Client: My target is a DUF6782 domain-containing protein from Paracoccaceae: MLLGLGAALLLGSPAAFAKSVCLPAPYTGGSDEILALAERLTKTLEPFASLAEALVDQAPVLCIDDSLFQEQAYYEPKTNRIVVRAGLDPELLLAILIHEVRHLEQYGREICPTTANTLSDYIRSRLALEADASAVGIYVAWKLREAGVSGPWDQLRAWPTHADLVSRFATEIDAGADEVAATAATFAQWFEGRERREIYAFAICSNYLDALDREKILPGDRALPADFAAQLCNLPDGRPYECTLPP

My starting minibinder is: MPARLDPYERAVYKFERRMKLAEKLMDKLSEEDQEILESVLERMEEMIENGTPFDFSFFDGFDDDFDF

Here is the predicted structure of the unmutated complex.
């Protein structure tokens, strides 16, 4: 040990970043960075009713984590945490947070599948949840851009995992589609990204198998509710958008 | 998981662990779900063999059990 003398460790740890800095709701107090983030997210979501309501009703803990290496962000239901990687461009961070709040909304509506579902329906529905979060996130970024805040849109447009989605939304708008139709087209575009789809399918299968093994249970046989898509595919103002789950 | 793996080595390690889990559980799935799982695993194996970029930024949102 200790090496160093504890004093040296305490003083010489600018590179040994604090792992996770978290702020529970109602987001008062805390560090200046995470407080400013919470205030910006809350203000940004005000025009987007279902997202604003999810943030208030679900009251997640917001965390910035400098140890995230593989993922940019995630929502963790067991601890009710939205966690984002430290050091992201602030405009990209906002776009990602909007995506994660949509997942928060999805879980709060209790439409997410479980291992009681068949594997095929578990995969189909979880892919749809991700496509919805991306499509709605792009819709919000477009509305922000119309209001003079273009950073989230510009960042998603440059982001390899979302660039084709932003392009599809813009193409539909330019062709005369309304924003509901553009959102629907963007949802469909999500499934055209083959590598994206395959990576998510593998992760989803892995989670299903892990849950079966950890809980020592057999795979379920429950089908998705017939109205799953109708419950999922709604813009923040309540307007439904057309979505078709992949086969 | 070994502590000194780089990001690619961690992906391969996780993939291999998942393959073992799939082998363990395959016969517990319906025939239809077995075909689906096999297809998913085959496509991921192809991506790894071809050196296709494996972007883990999509992976961790599903690492935890969402059942209550």
């Amino acid at each position: 040990m200790l090496l160093g003398l504890g004093a040296a460790l305490l003083l010489g740890s600018p590179a040994a970043f604090a792992k996770s800095v978290c702020l529970p709701a109602p987001y008062t107090g805390g560090s200046d960075e995470i407080l400013a983030l919470a205030e910006r997210l809350t203000k940004t979501l005000e025009p987007f009713a279902s997202l604003a309501e999810a943030l208030v009703d679900q009251a997640p803990v917001l965390c910035i984590d400098d140890s995230l290496f593989q993922e940019q962000a995630y929502y963790e239901p067991k601890t009710n945490r939205i966690v984002v990687r430290a050091g992201l461009d602030p405009e990209l961070l906002l776009a990602i947070l909007i995506h994660e709040v949509r997942h928060l909304e999805q879980y709060g509506r209790e439409i997410c599948p479980t291992t009681a579902n068949t594997l095929s329906d578990y995969i189909r529905s979880r892919l749809a949840l991700e496509a919805d979060a991306s499509a709605v996130g792009i819709y919000v970024a477009w509305k922000l851009r119309e209001a003079g805040v273009s950073g989230p849109w510009d960042q998603l447009r440059a982001w390899p995992t979302h660039a084709d989605l932003v392009s599809r939304f813009a193409t539909e708008i330019d062709a005369g589609a309304d924003e509901v139709a553009a959102t629907a087209a963007t949802f469909a575009q999500w499934f055209e990204g083959r590598e994206r789809r395959e990576i998510y399918a593998f992760a989803i299968c892995s989670n299903y198998l892990d849950a079966l093994d950890r809980e020592k249970i057999l795979p379920g046989d429950r089908a998705l509710p017939a109205d799953f898509a109708a419950q999922l595919c709604n813009l923040p103002d309540g307007r439904p958008y057309e979505c078709t789950l992949p086969p | 998981m070994p502590a000194r793996l780089d990001p690619y080595e961690r992906a391969v390690y996780k993939f291999e662990r998942r393959m073992k889990l799939a082998e363990k559980l395959m016969d517990k799935l319906s025939e239809e779900d077995q075909e689906i799982l096999e297809s998913v695993l085959e496509r991921m194996e192809e991506m790894i063999e071809n050196g296709t970029p494996f972007d883990f930024s999509f992976f961790d949102g599903f690492d935890d059990d969402f059942d209550f």

How does it sit?

Consultant: Every structure and binding effect here is computed, not measured. Two binder helices flank the target helix bearing Phe202 and Leu209, while an aromatic tail reaches toward Tyr200. Residues numbered above 68 are the target's; the rest are the binder's.

Client: What about Ser57Lys + Phe62Leu + Asp63Glu?

Consultant: Ser57 touches Gln70 and Gln72, Phe62 meets Tyr200 and Ile204, and Asp63 sits near like-charged Asp210. The prediction hardly moves. Leu62 keeps both partners, so this contact may not need a ring.

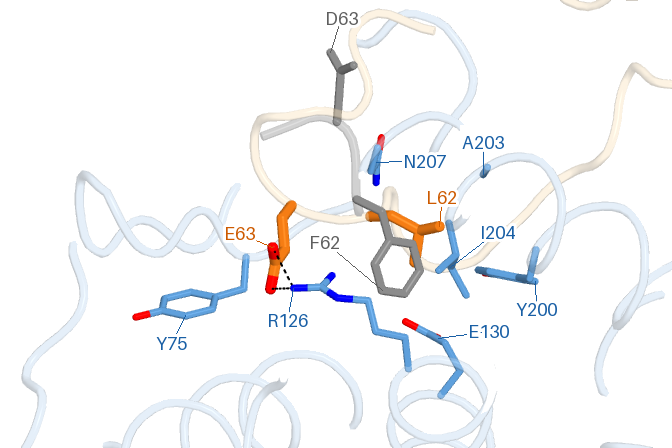
Phe62Leu + Asp63Glu near Tyr200 and Ile204, with old side chains gray, new ones orange and target residues blue. These views use one predicted model apiece and draw its polar contacts as dashes; the discussion ignores those that don't recur across predictions.

Client: And Lys28Ser + Phe56Ala + Phe62Lys + Asp65Ser?

Consultant: Lys28 lies against Leu218 and Pro219, Phe56 against Gln70 and Phe62 against Tyr200; Asp65 grazes Lys78. This ranks about level. The binder shifts and Lys62 pairs with Glu71, suggesting an adaptable tail.

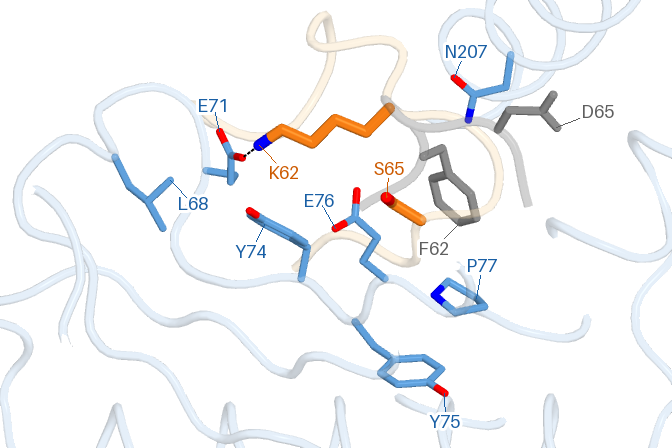
Phe62Lys + Asp65Ser with Glu71 and Tyr74.

Client: Arg18Gln + Leu25Trp + Asp33Leu + Phe56Thr?

Consultant: Arg18 bonds to Ser206 and Asp210, Leu25 covers Leu209 and Leu212, and Phe56 meets Gln70. Asp33 hydrogen-bonds to the backbone of Leu119 and Ser120. The variant is predicted to bind far worse, with no reliable placement. Leucine cannot make Asp33's bonds, which is one possible cause.

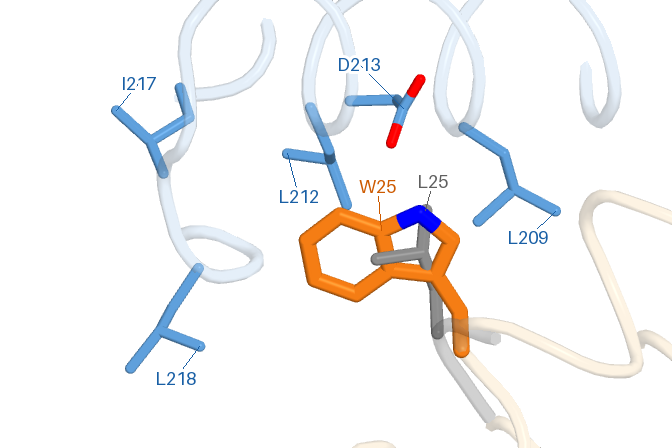
Leu25Trp near Leu209 and Leu212.

Client: Leu21Val + Thr52Gln + Phe66Tyr + Asp67Glu?

Consultant: Leu21 spans Leu209, Asp210 and Asp213, Thr52 meets Glu195, Phe66 touches Pro77 and Tyr107, and Asp67 is free. The computed effect is neutral. Val21 retains only Leu209, perhaps offset by Glu67's salt bridge to Lys78.

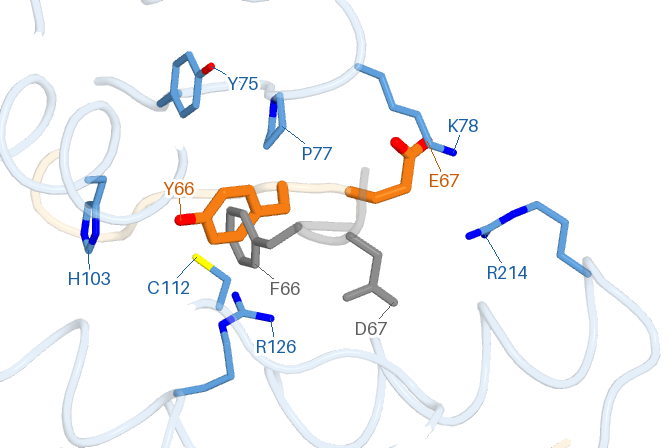
Phe66Tyr + Asp67Glu with Pro77, Lys78 and Arg126.

Client: Arg43Lys + Phe59His + Asp60Ala?

Consultant: Arg43 pairs with Glu198, Phe59 rests on Ala203, and Asp60 brushes Tyr74. The prediction is a tie. That salt bridge goes, but in a shifted pose the tail's backbone bonds to His103 and Glu130, possibly compensating.

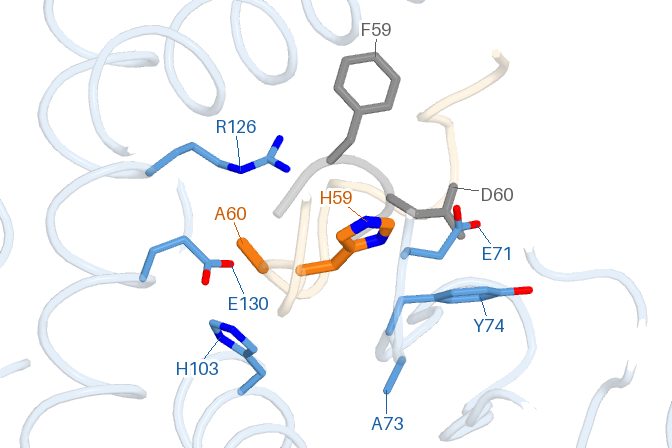
Phe59His + Asp60Ala with Tyr74, His103 and Glu130.

Client: Ile36Thr + Phe58Trp + Gly61Arg + Asp64Asn?

Consultant: Ile36 touches Ser120, and Phe58 nestles among Thr161, Arg196, Ile199 and Tyr200. Gly61 skims Tyr74, and Asp64 skims Asn207. The set comes out ahead in the prediction and becomes the best design so far.

Thr36's hydroxyl bonds to Ser120. Trp58 keeps the old neighbors and adds a backbone bond to Gln72, Arg61 pairs with Glu71 and bonds to Tyr74, and Asn64 makes little contact. Better polar matching probably helps, though no swap is isolated.

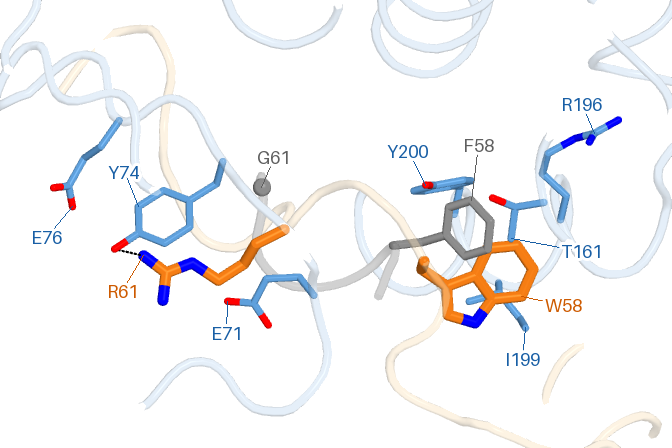
Phe58Trp + Gly61Arg with Glu71, Tyr74, Thr161 and Tyr200.

Client: Building on that, Lys14Thr + Val40Trp + Trp58Tyr + Asp63Gln?

Consultant: Lys14 bonds to Gln70, Val40 sits against Ala201, Phe202 and Cys205, Trp58 occupies the site by Thr161, and Asp63 is free. This is computed to be unfavorable. Thr14 loses its partner and Tyr58 only grazes Ile199. Trp40 reaches Ser206 and Leu209, but its bulk may displace the first helix, which sheds contacts.

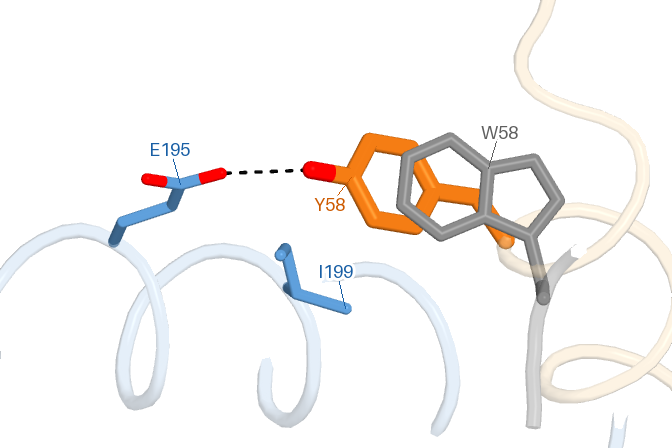
Trp58Tyr with Glu195 and Ile199.

Client: Arg10Tyr + Leu25Phe + Val40Phe?

Consultant: Arg10 brushes Gln70, Leu25 meets Leu209, and Val40 sits by Phe202. The variant ranks worse. Tyr10 and Phe25 add packing, but the binder moves, Phe40 and Leu41 lose Phe202, and Arg18 loses Asp210. The ring at 40 may disturb the seating.

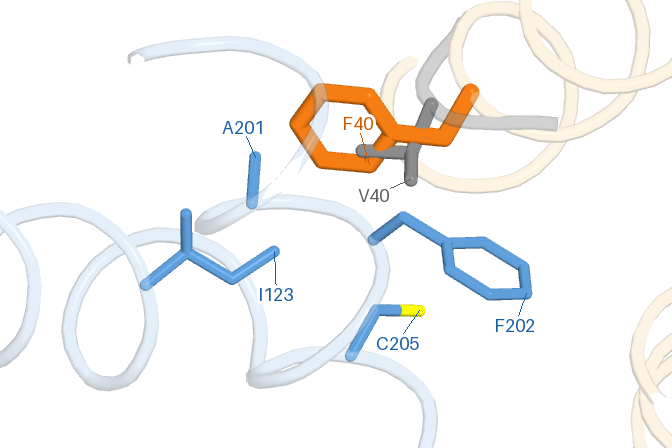
Val40Phe with Ile123, Ala201, Phe202 and Cys205.

Client: Lys24Arg + Lys28His + Val40Ile + Phe66Leu?

Consultant: Their present partners are Asp213, Pro219, the Phe202 patch and Arg126, respectively. The swaps are predicted to destabilize the complex. The first three keep those partners, while Leu66 leaves Arg126 and Asp33 loses Thr118. These modest changes don't clearly explain the drop.

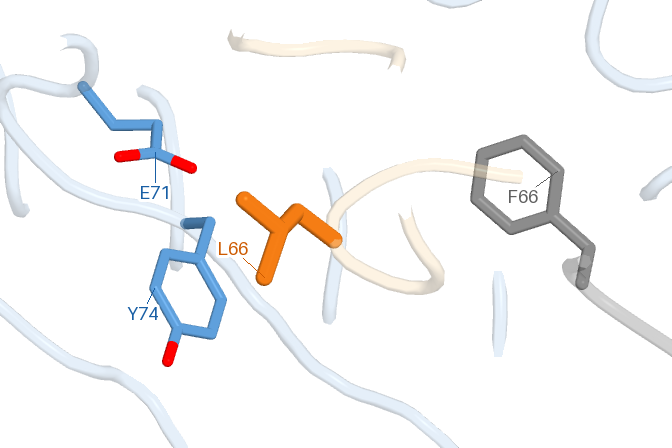
Phe66Leu with Glu71 and Tyr74.

Client: Arg18Pro + Thr36Leu + Met47Lys + Pro53Lys?

Consultant: Arg18 holds Ser206 and Asp210, Thr36 bonds to Ser120, Met47 lies across Glu195, Glu198 and Ile199, and Pro53 is free. Predicted binding is essentially unchanged. The pose shifts, Arg17 takes over Asp210, and Lys47 pairs with both glutamates, perhaps balancing the lost hydrogen bonds.

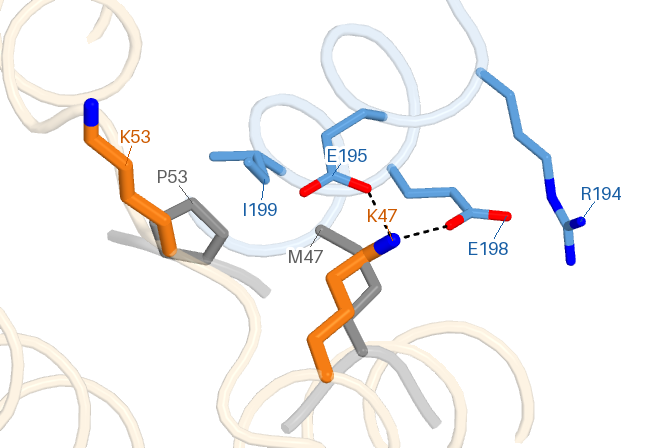
Met47Lys + Pro53Lys with Glu195 and Glu198.

Client: Glu32Asp + Thr36Val + Val40Tyr + Met44Gly?

Consultant: Glu32 grazes Ser120, Thr36 bonds to it, and Val40 and Met44 both touch Phe202. This ranks much the same. Tyr40 bonds to Ser206 in a shifted pose. A ring is thus tolerable here, possibly because Gly44 makes room.

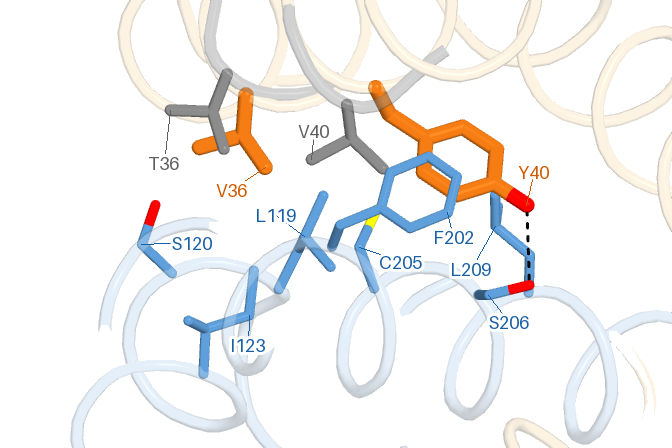
Val40Tyr + Thr36Val with Leu119, Phe202 and Ser206.

Client: Asp33Glu + Val40Ala + Leu41Phe?

Consultant: Asp33 grips the Thr118 to Ser120 stretch, while Val40 and Leu41 contact Phe202. The trio falls far behind in the prediction, leaving no trustworthy pose. Glutamate may be too long for those backbone bonds, though altered packing around Phe202 could also be responsible.

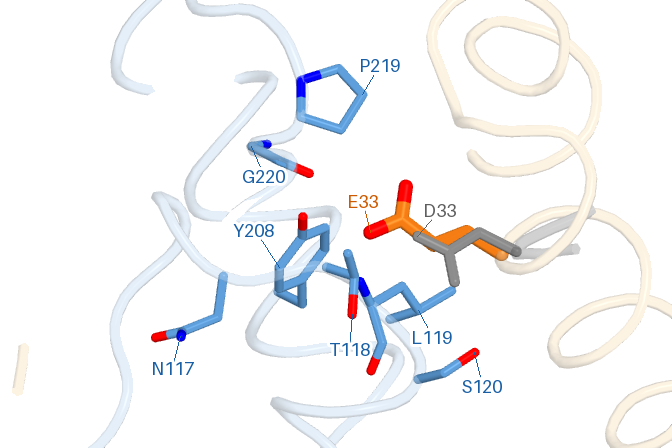
Asp33Glu near Thr118, Leu119 and Ser120, overlaid on the earlier pose.

Client: Arg10Glu + Lys28Met + Asp33Gln + Phe59Ile?

Consultant: Arg10 skims Gln70, Lys28 meets Pro219, Asp33 holds Leu119 and Ser120, and Phe59 now lies among Ile96, His99, Leu156, Trp159 and His162. This is computed to be strongly unfavorable, and the placement is uncertain. Replacing Asp33 is again suspect, but so is losing Phe59's ring.

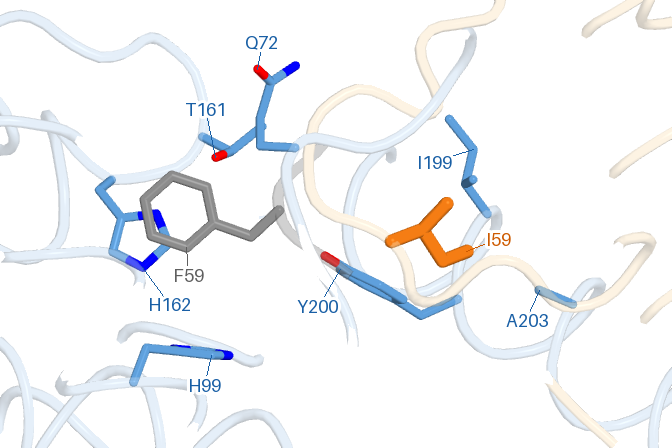
Phe59Ile near His99 and His162, overlaid on the earlier pose.

Client: Arg18Ala + Met19Lys + Leu25Phe?

Consultant: Arg18 contacts Phe202, Ser206 and Asp210, Met19 has no steady partner, and Leu25 touches Leu209. The variant is predicted to bind better and becomes the best design so far.

Phe25 spreads across Leu209, Leu212 and Asp213. Ala18 keeps Phe202, Lys14 joins it, Arg17 picks up Asp210, and Lys19 stays free. Broader hydrophobic coverage plausibly helps, but Phe25 also appears in a losing round, so its context seems to matter.

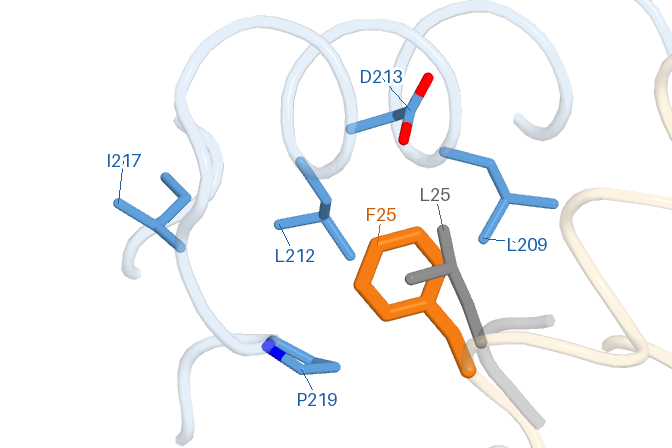
Leu25Phe with Leu209, Leu212 and Asp213.

Client: From there, Met47Leu + Asp60Gly + Asp65Ser + Phe66Leu?

Consultant: Met47 touches Glu198 and Ile199, Asp60 sits near like-charged Glu130, and Asp65 and Phe66 graze Asn207. The ranking barely changes, so the swaps are not kept. Leu47 retains Ile199 and Gly60's backbone bonds to Glu100. Removing the repulsion apparently buys little in this combination.

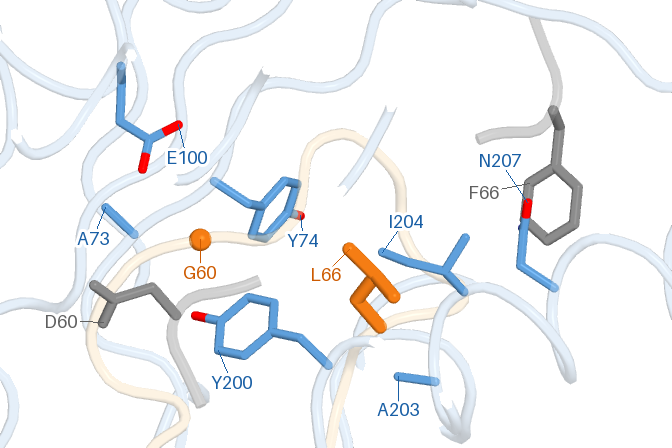
Asp60Gly + Phe66Leu with Glu100, Tyr200 and Asn207.

Client: Which design is best overall?

Consultant: The one carrying Arg18Ala + Met19Lys + Leu25Phe + Ile36Thr + Phe58Trp + Gly61Arg + Asp64Asn. It ranks far better than the start, with a confidently predicted interface.

Its sequence is: MPARLDPYERAVYKFERAKKLAEKFMDKLSEEDQETLESVLERMEEMIENGTPFDFSWFDRFDNDFDF

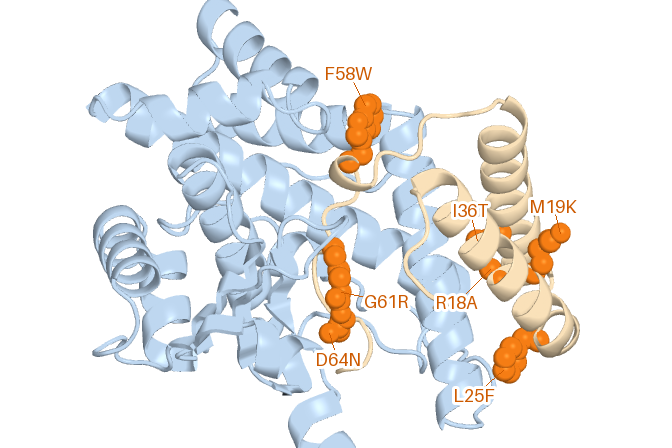
The final complex, with the target pale blue, the binder pale orange and changed side chains as orange spheres.

Client: So what does this target want?

Consultant: The predictions favor hydrophobic coverage of its central helix: Phe15, Ala18, Val40, Leu41 and Met44 around Phe202, and Leu21 and Phe25 over Leu209. They favor short polar groups at Ser120, namely Asp33 and, less strictly, Thr36. Positive side chains suit the acidic rim, with Arg17 at Asp210, Lys24 at Asp213 and Arg61 at Glu71. The tail's contacts vary between models, but aromatics at 58 and 59 look worth keeping.

Above all, avoid replacing Asp33: every variant that does so ranks far worse, though always alongside other swaps. Be wary of enlarging Val40 too, since no such variant comes out ahead in the prediction.